User: The target is a nucleotidyltransferase family protein from the Microgenomates group.

Target sequence: MKQAQGQLDILVTIARLLDRHHIPFLLSGSIAVSFWGYPRATHDIDFVLELSQDQKHELQKTLSTLSRDFLQDVSDLTHETTFYSLYYSPISLKVDLWFEGKQDFQREWGRRRRVTMQGVSVSLVSAEDLILTKLSWCKKVWSDRHFRDCVGMWLVQKGKLDEKYLSDQAKKVGVASLLSQVIATKEY

Starting minibinder: MKKKRRLRLTLKVRYKDGTEEVYQLVHDMEPGEEYEDVPMPHPGVDLTDPDIEILRFSVEEIN

Predicted structure:
């Protein structure tokens, strides 16, 4: 079954809903890679949120107002829950909402880029923070695709990134060696 | 005999002056190729430019 242009419609639908309820978010994942690096096909949408436990409950109620085409997990969210998934069945599209700690989210929020999609302003994670996120995943469970995404973003954005910030943060989260490998890679 | 899968990839943008451009290509998938490894059309423009609006970003299987 084909993956259709409905992906962007769904992204904007969710973004509008979050905005209406004053829930700040950052667009991340493979779609964000397409903005910073080499655009590529994807059928996942990833948002990053920072919410208290009470706000997680409010989020779940808010998302329940979506059409029945969205399949949702009805289990209660706890403080240990790290993400929440929606599944838009007509095009087999997964939307993941990743929960992030307050300090990390505030730092990333301050560096966000705004892009316009179908008339909606969408907050995009910075290239630096997306690289750091993907390398942190590689440290946890290696992924050739995550690493290659970082190489692509580095090559496309070379000369435009805050290299001191990137280096300092890579040390803090323990991915300095992986970042050095990305920087040393000269071809995508 | 295995039929080759084909994708139509579309990126559509609108500029500040209201003009629109569509970037489209057809990609014949190789056996074992992953969906996520297929490139979208490279637009030659900075998609993070605040003067650009993304109207379409789609991948569509065709035969």
């Amino acid at each position: 079954m084909k993956q259709a242009q409905g992906q962007l419609d769904i992204l904007v639908t969710i973004a509008r809903l979050l905005d209406r309820h004053h829930i700040p978010f950052l667009l991340s994942g493979s779609i964000a890679v397409s903005f910073w690096g080499y655009p590529r096909a994807t059928h996942d949408i990833d948002f990053v949120l920072e919410l208290s436990q009470d706000q997680k409950h409010e989020l779940q109620k808010t998302l329940s107002t979506l059409s029945r085409d969205f399949l949702q997990d009805v289990s209660d969210l706890t403080h240990e829950t790290t993400f929440y998934s929606l599944y838009y069945s007509p095009i087999s599209l997964k939307v993941d909402l990743w929960f992030e700690g307050k300090q990390d989210f505030q730092r990333e929020w301050g560096r966000r880029r705004r892009v316009t999609m179908q008339g909606v302003s969408v907050s995009l994670v910075s290239a630096e923070d997306l690289i750091l996120t993907k390398l942190s995943w590689c440290k946890k469970v290696w992924s050739d695709r995550h690493f290659r995404d970082c190489v692509g973003m580095w090559l496309v954005q070379k000369g435009k990134l805050d290299e001191k910030y990137l280096s300092d943060q890579a040390k803090k989260v323990g991915v300095a060696s992986l970042l050095s490998q990305v920087i040393a890679t000269k071809e995508y | 005999m295995k039929k080759k899968r084909r994708l139509r990839l579309t990126l559509k943008v609108r500029y500040k002056d209201g003009t629109e451009e569509v970037y489209q290509l057809v990609h014949d998938m190789e056996p074992g190729e992953e969906y996520e490894d297929v490139p979208m059309p490279h637009p030659g423009v900075d998609l993070t430019d605040p003067d650009i609006e993304i109207l379409r970003f789609s991948v569509e299987e065709i035969n």

Advisor: All structures here come from a model, and their effects on binding are computed rather than measured.

User: What happens if the binder's Thr48 goes to Val and Glu53 to Thr?

Advisor: The pair is predicted to diminish binding sharply, leaving no reliable pose. Loop residue Thr48 lay against target Phe35 and Trp36 and hydrogen-bonded to target Arg113, while strand residue Glu53 bonded to the target's Gly119 backbone. Either change could be responsible.

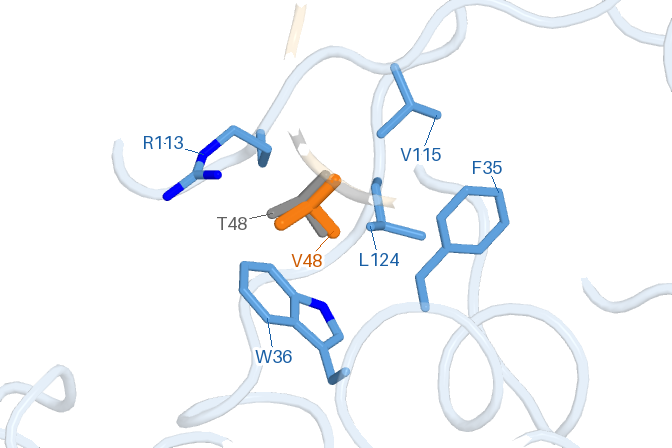
Thr48 to Val near target Phe35, Trp36 and Arg113, with old side chains gray, new ones orange and target residues blue. Each close-up shows one of several predicted models, with close polar atoms joined by dashes; the text counts only contacts that most of the models share.

User: What about Glu36 to Ser, Ile52 to Val and Ile54 to Met?

Advisor: These are predicted to diminish binding greatly, and placement becomes uncertain. Ile52 only grazed the target, but Glu36 met its Arg40 and Arg145, and Ile54 touched its Phe35 while pairing backbones with its Thr116 and Gln118.

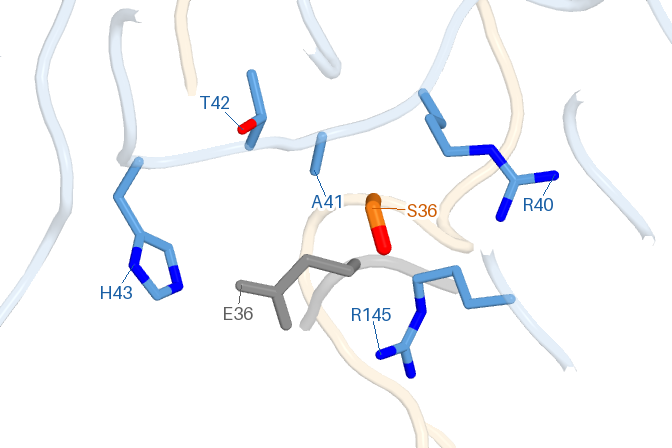
Glu36 to Ser, overlaid on the earlier pose near target Arg40 and Arg145.

User: Asp37 to Gln with Thr48 to Val?

Advisor: This step is predicted to boost binding and becomes the current lead. Gln37 gives up the salt bridge to target Arg145. Val48 loses the bonds to target Arg113 but stays against target Phe35 and Trp36, whose rings may suit a nonpolar neighbor. Val48 alone therefore seems unlikely to explain the first step.

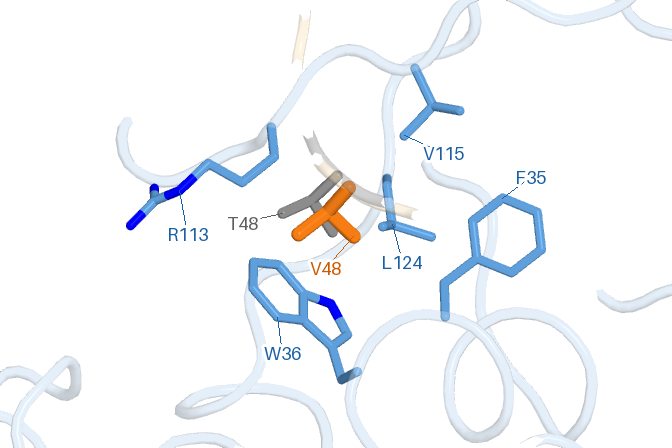
Thr48 to Val beside target Phe35 and Trp36.

User: From there, Val48 to Ile, Ile52 to Phe and Phe57 to Tyr?

Advisor: Together they are predicted to diminish binding steeply. Ile48 trades target Phe35 for Val156, Phe52 reaches that ring instead, and Tyr57 bonds to the target's Arg40 and Thr42 backbones. Binder Leu47 and Leu55 lose their contacts, so the added bulk may disturb the fit.

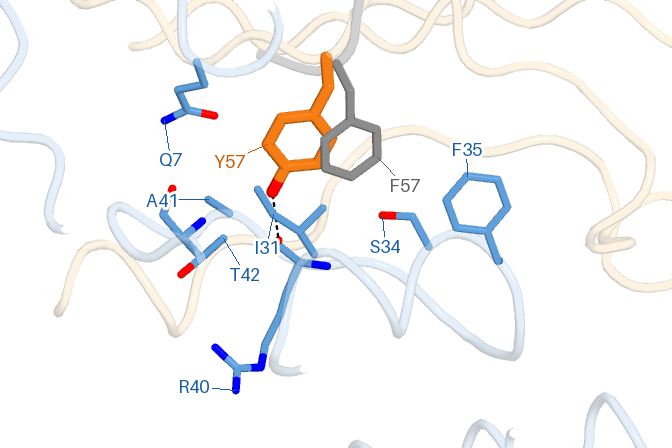
Phe57 to Tyr near target Ile31, Arg40 and Thr42.

User: Glu36 to Gln, Glu53 to Asp and Val59 to Ala?

Advisor: Predicted binding holds level, so the current lead stays. Gln36 still meets target Arg40 and Arg145, Asp53 bonds to the target's Gln118 and Gly119 backbones, and the smaller Ala59 just brushes target Ala41.

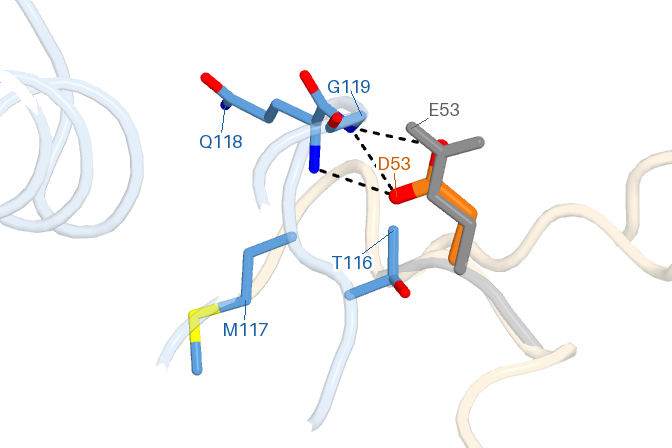
Glu53 to Asp beside target Gln118 and Gly119.

User: Glu36 to Ala, Val38 to Gln and Glu53 to His?

Advisor: The set is predicted to diminish binding severely, with no dependable pose. It replaces Glu36 beside target Arg145, Glu53 beside target Gly119, and Val38, whose backbone paired with target Ala41. Their effects cannot be separated.

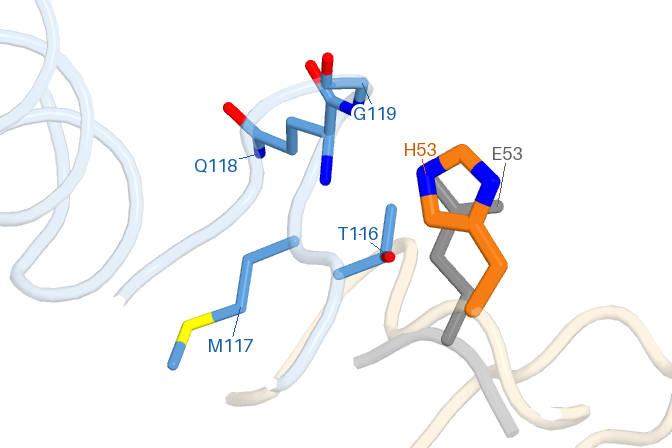
Glu53 to His near target Thr116 and Gly119.

User: Met40 to Gln, His42 to Tyr and Glu53 to Gln?

Advisor: This is predicted to diminish binding sharply. Gln53 keeps its bond to target Gly119, but the pose shifts: positions 40 and 42 leave target Pro39, and binder Val38 unpairs from target Ala41. Polar glutamine may replace methionine's packing poorly.

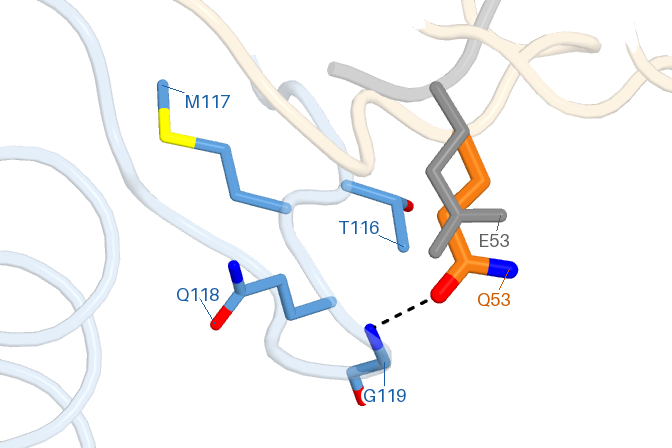
Glu53 to Gln near target Thr116, Gln118 and Gly119.

User: Tyr35 to Trp, Glu53 to Val and Ile54 to Leu?

Advisor: These are predicted to diminish binding heavily, and no clear pose emerges. Tyr35 had bonded to target His43, and Ile54 touched target Phe35. Valine lacks the polar side chain with which Glu53 reached target Gly119, one possible cause.

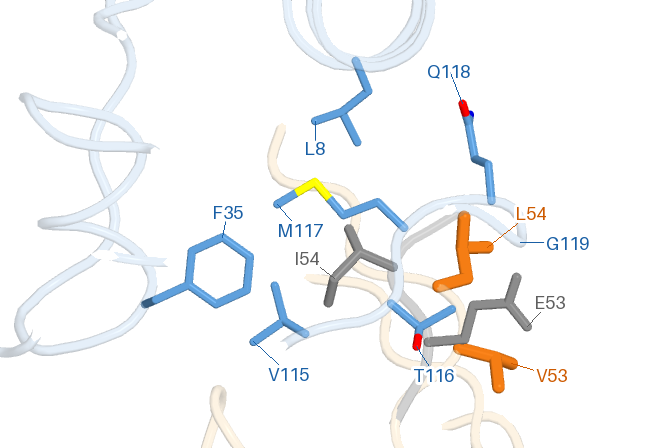
Ile54 to Leu and Glu53 to Val near target Phe35 and Thr116.

User: Glu34 to Met, Leu47 to Arg and Leu55 to Ile?

Advisor: The combination is predicted to diminish binding greatly, leaving the pose unresolved. Leu55's backbone had bonded to target Gln118. Met34 cannot form Glu34's salt bridge with target Arg145, and Arg47 puts a charge where leucine met the target's nonpolar Phe35 and Pro39.

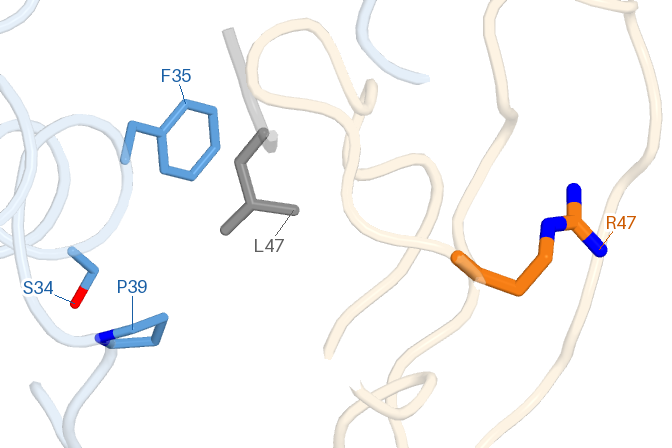
Leu47 to Arg, overlaid on the earlier pose near target Phe35 and Pro39.

User: Gln37 to Asp, His42 to Asn and Ile54 to Leu?

Advisor: The trio is predicted to boost binding and is carried forward. Asp37 restores the salt bridge to target Arg145, while Asn42 lets go of target Pro39. Leu54 keeps its backbone pairing and touches target Leu8 as well as Phe35. Both charge pairing and nonpolar packing may contribute.

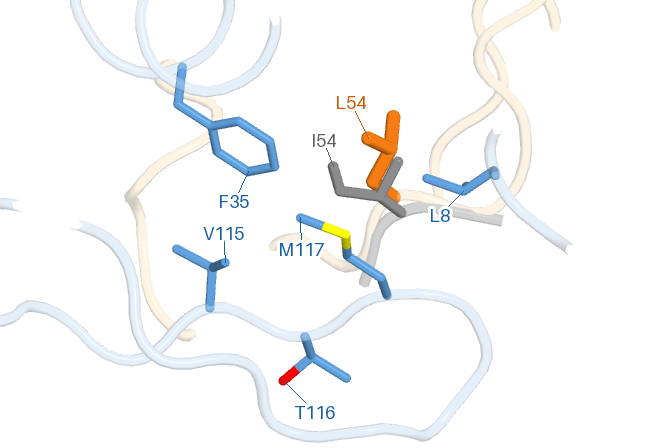
Ile54 to Leu beside target Leu8 and Phe35.

User: Tyr35 to Leu, Val48 to Ala and Glu53 to Asp?

Advisor: This step is predicted to diminish binding steeply, with no trustworthy pose. Asp53 was tolerated earlier, which points toward losing Tyr35's ring against target His43 or Val48's bulk against target Phe35, Trp36 and Val115.

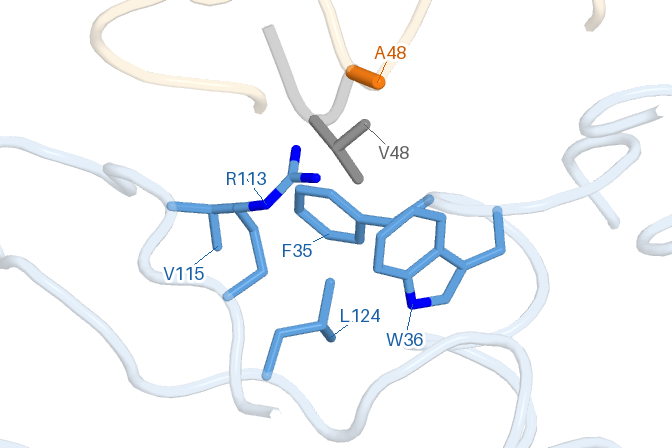
Val48 to Ala, overlaid on the earlier pose near target Phe35 and Trp36.

User: Tyr15 to Arg, Leu25 to Lys and Pro43 to Gly?

Advisor: These mutations are predicted to boost binding, and all enter the current lead. None of the new residues touches the target steadily, and Pro43 only skimmed its Pro39. Binder Asn42 now meets target Pro39 and Phe57 meets target Ile31, but other contacts fade, leaving the gain largely unexplained.

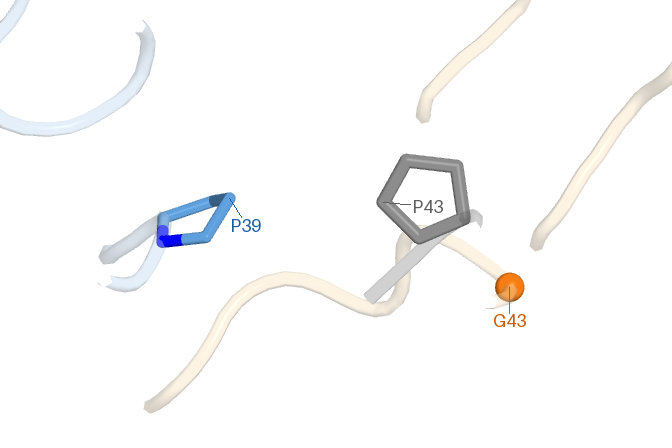
Pro43 to Gly near target Pro39.

User: Leu9 to Ala, Leu54 to Gln and Arg56 to Ser?

Advisor: They are predicted to diminish binding severely, and the pose becomes uncertain. Leu9 and Arg56 hardly reached the target, so a plausible cause is polar Gln54 replacing the leucine against target Leu8 and Phe35.

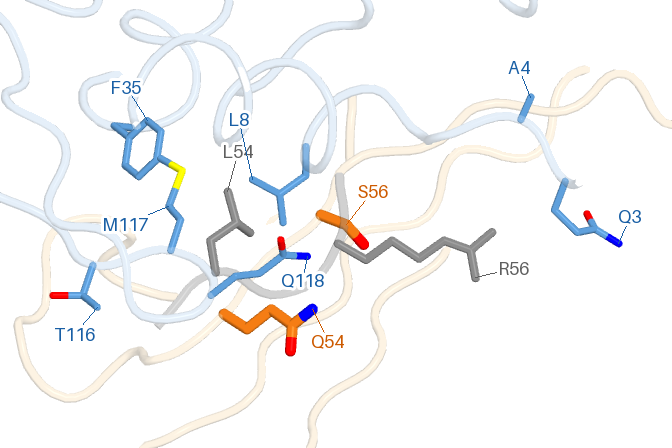
Leu54 to Gln and Arg56 to Ser near target Leu8 and Phe35.

User: Tyr35 to Phe and Glu36 to Asp?

Advisor: Binding is predicted to stay about the same, so neither is kept. The new phenylalanine retains target His43 but loses Ala41 and Thr42. Asp36 keeps its contacts with target Arg40 and Arg145, though it sits near the target's like-charged Asp44.

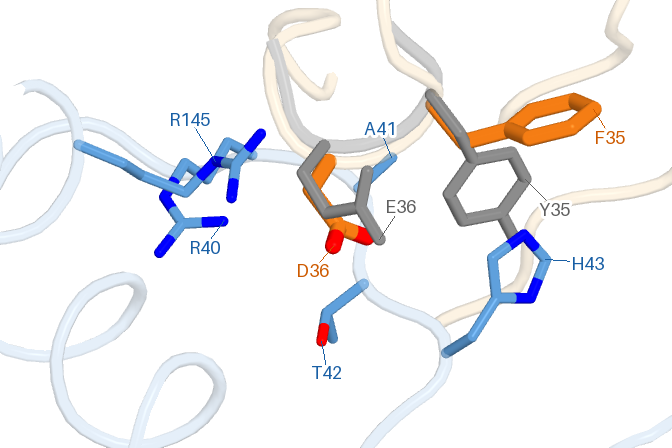
Glu36 to Asp and Tyr35 to Phe near target Arg40 and His43.

User: And Tyr35 to Ala with Glu36 to Asp?

Advisor: Predicted binding is again essentially unchanged, and the current lead stands. Ala35 only brushes target Ala41 and His43, while binder Val59 reaches that histidine. The ring seems dispensable, making Ala48 the likelier problem in the step with Leu35.

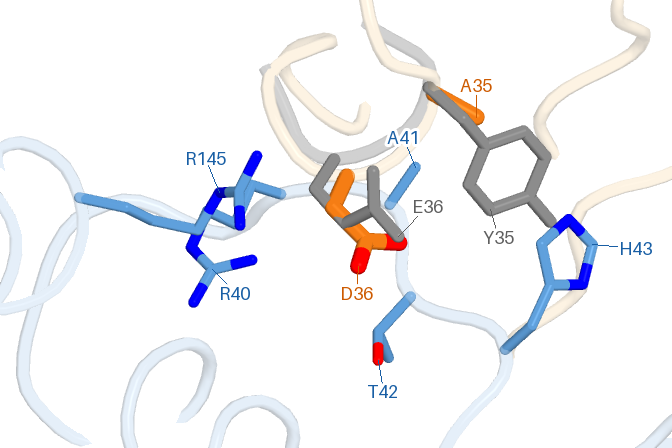
Glu36 to Asp and Tyr35 to Ala near target Ala41 and His43.

User: Glu34 to Arg, Leu47 to Val and Glu60 to Asp?

Advisor: This set is predicted to diminish binding. Val47 still touches target Phe35, and position 60 stays off the interface. Arg34 brings a positive charge near target Arg145, which glutamate had grazed, so repulsion is a plausible reason.

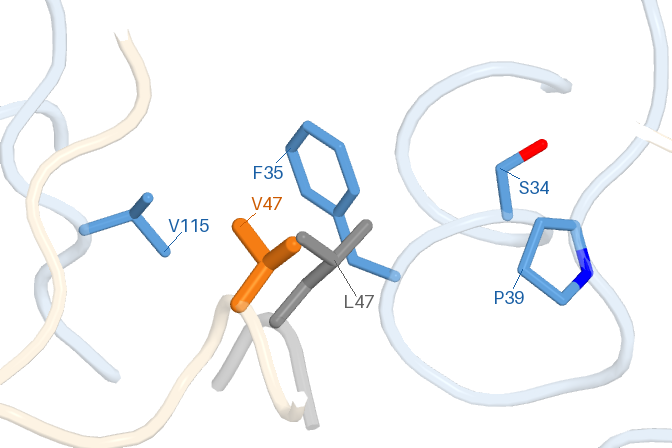
Leu47 to Val beside target Phe35.

User: Tyr35 to Val, Met40 to Trp and Phe57 to Tyr?

Advisor: These are predicted to diminish binding sharply. Val35 keeps only target His43, Trp40 preserves methionine's contacts, and Tyr57 adds bonds to target Ser34 and Arg40. The contacts do not explain the drop, although both designs with Tyr57 fare badly.

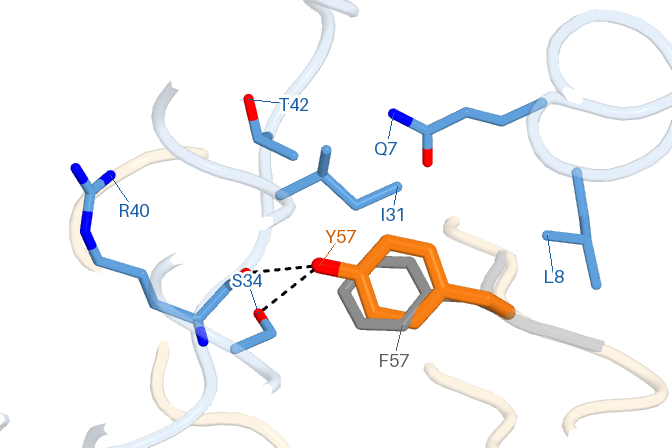
Phe57 to Tyr near target Ile31, Ser34 and Arg40.

User: Which design comes out best?

Advisor: The one carrying Arg15, Lys25, Asn42, Gly43, Val48 and Leu54. It is predicted to bind far better than the start, with a confidently modelled interface.

Final sequence: MKKKRRLRLTLKVRRKDGTEEVYQKVHDMEPGEEYEDVPMPNGGVDLVDPDIELLRFSVEEIN

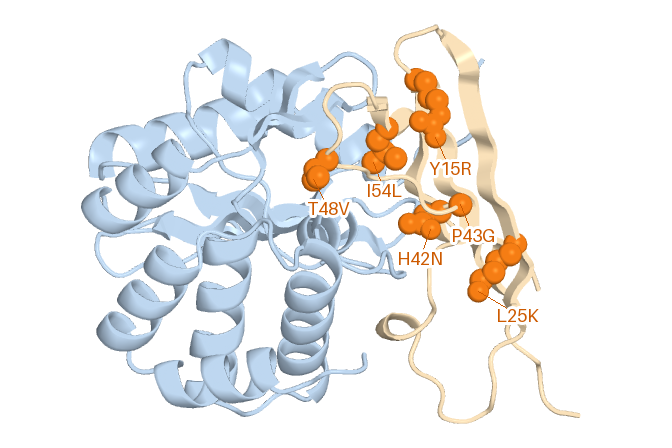
The final complex, target pale blue and binder pale orange, with changed side chains as orange spheres.

User: What does this target want from a binder?

Advisor: The predictions favor nonpolar side chains on the target's Leu8, Ile31, Phe35 and Trp36, supplied by binder Leu47, Val48, Leu54 and Phe57. Backbone bonds hold two stretches in place: binder Val38 and Met40 against target Ala41 and Pro39, and binder Leu54 and Leu55 against target Thr116 and Gln118. An acid at binder position 53 suits the target's Gly119 backbone. Asp37 complements target Arg145, though that salt bridge is not essential, and binder positions 35, 36 and 59 allow some variation.

The predictions argue against a positive charge near target Arg145, polar or charged replacements at binder positions 40, 47 and 54, alanine at 48 and tyrosine at 57. Each was tried alongside other mutations, so these cautions remain inferences.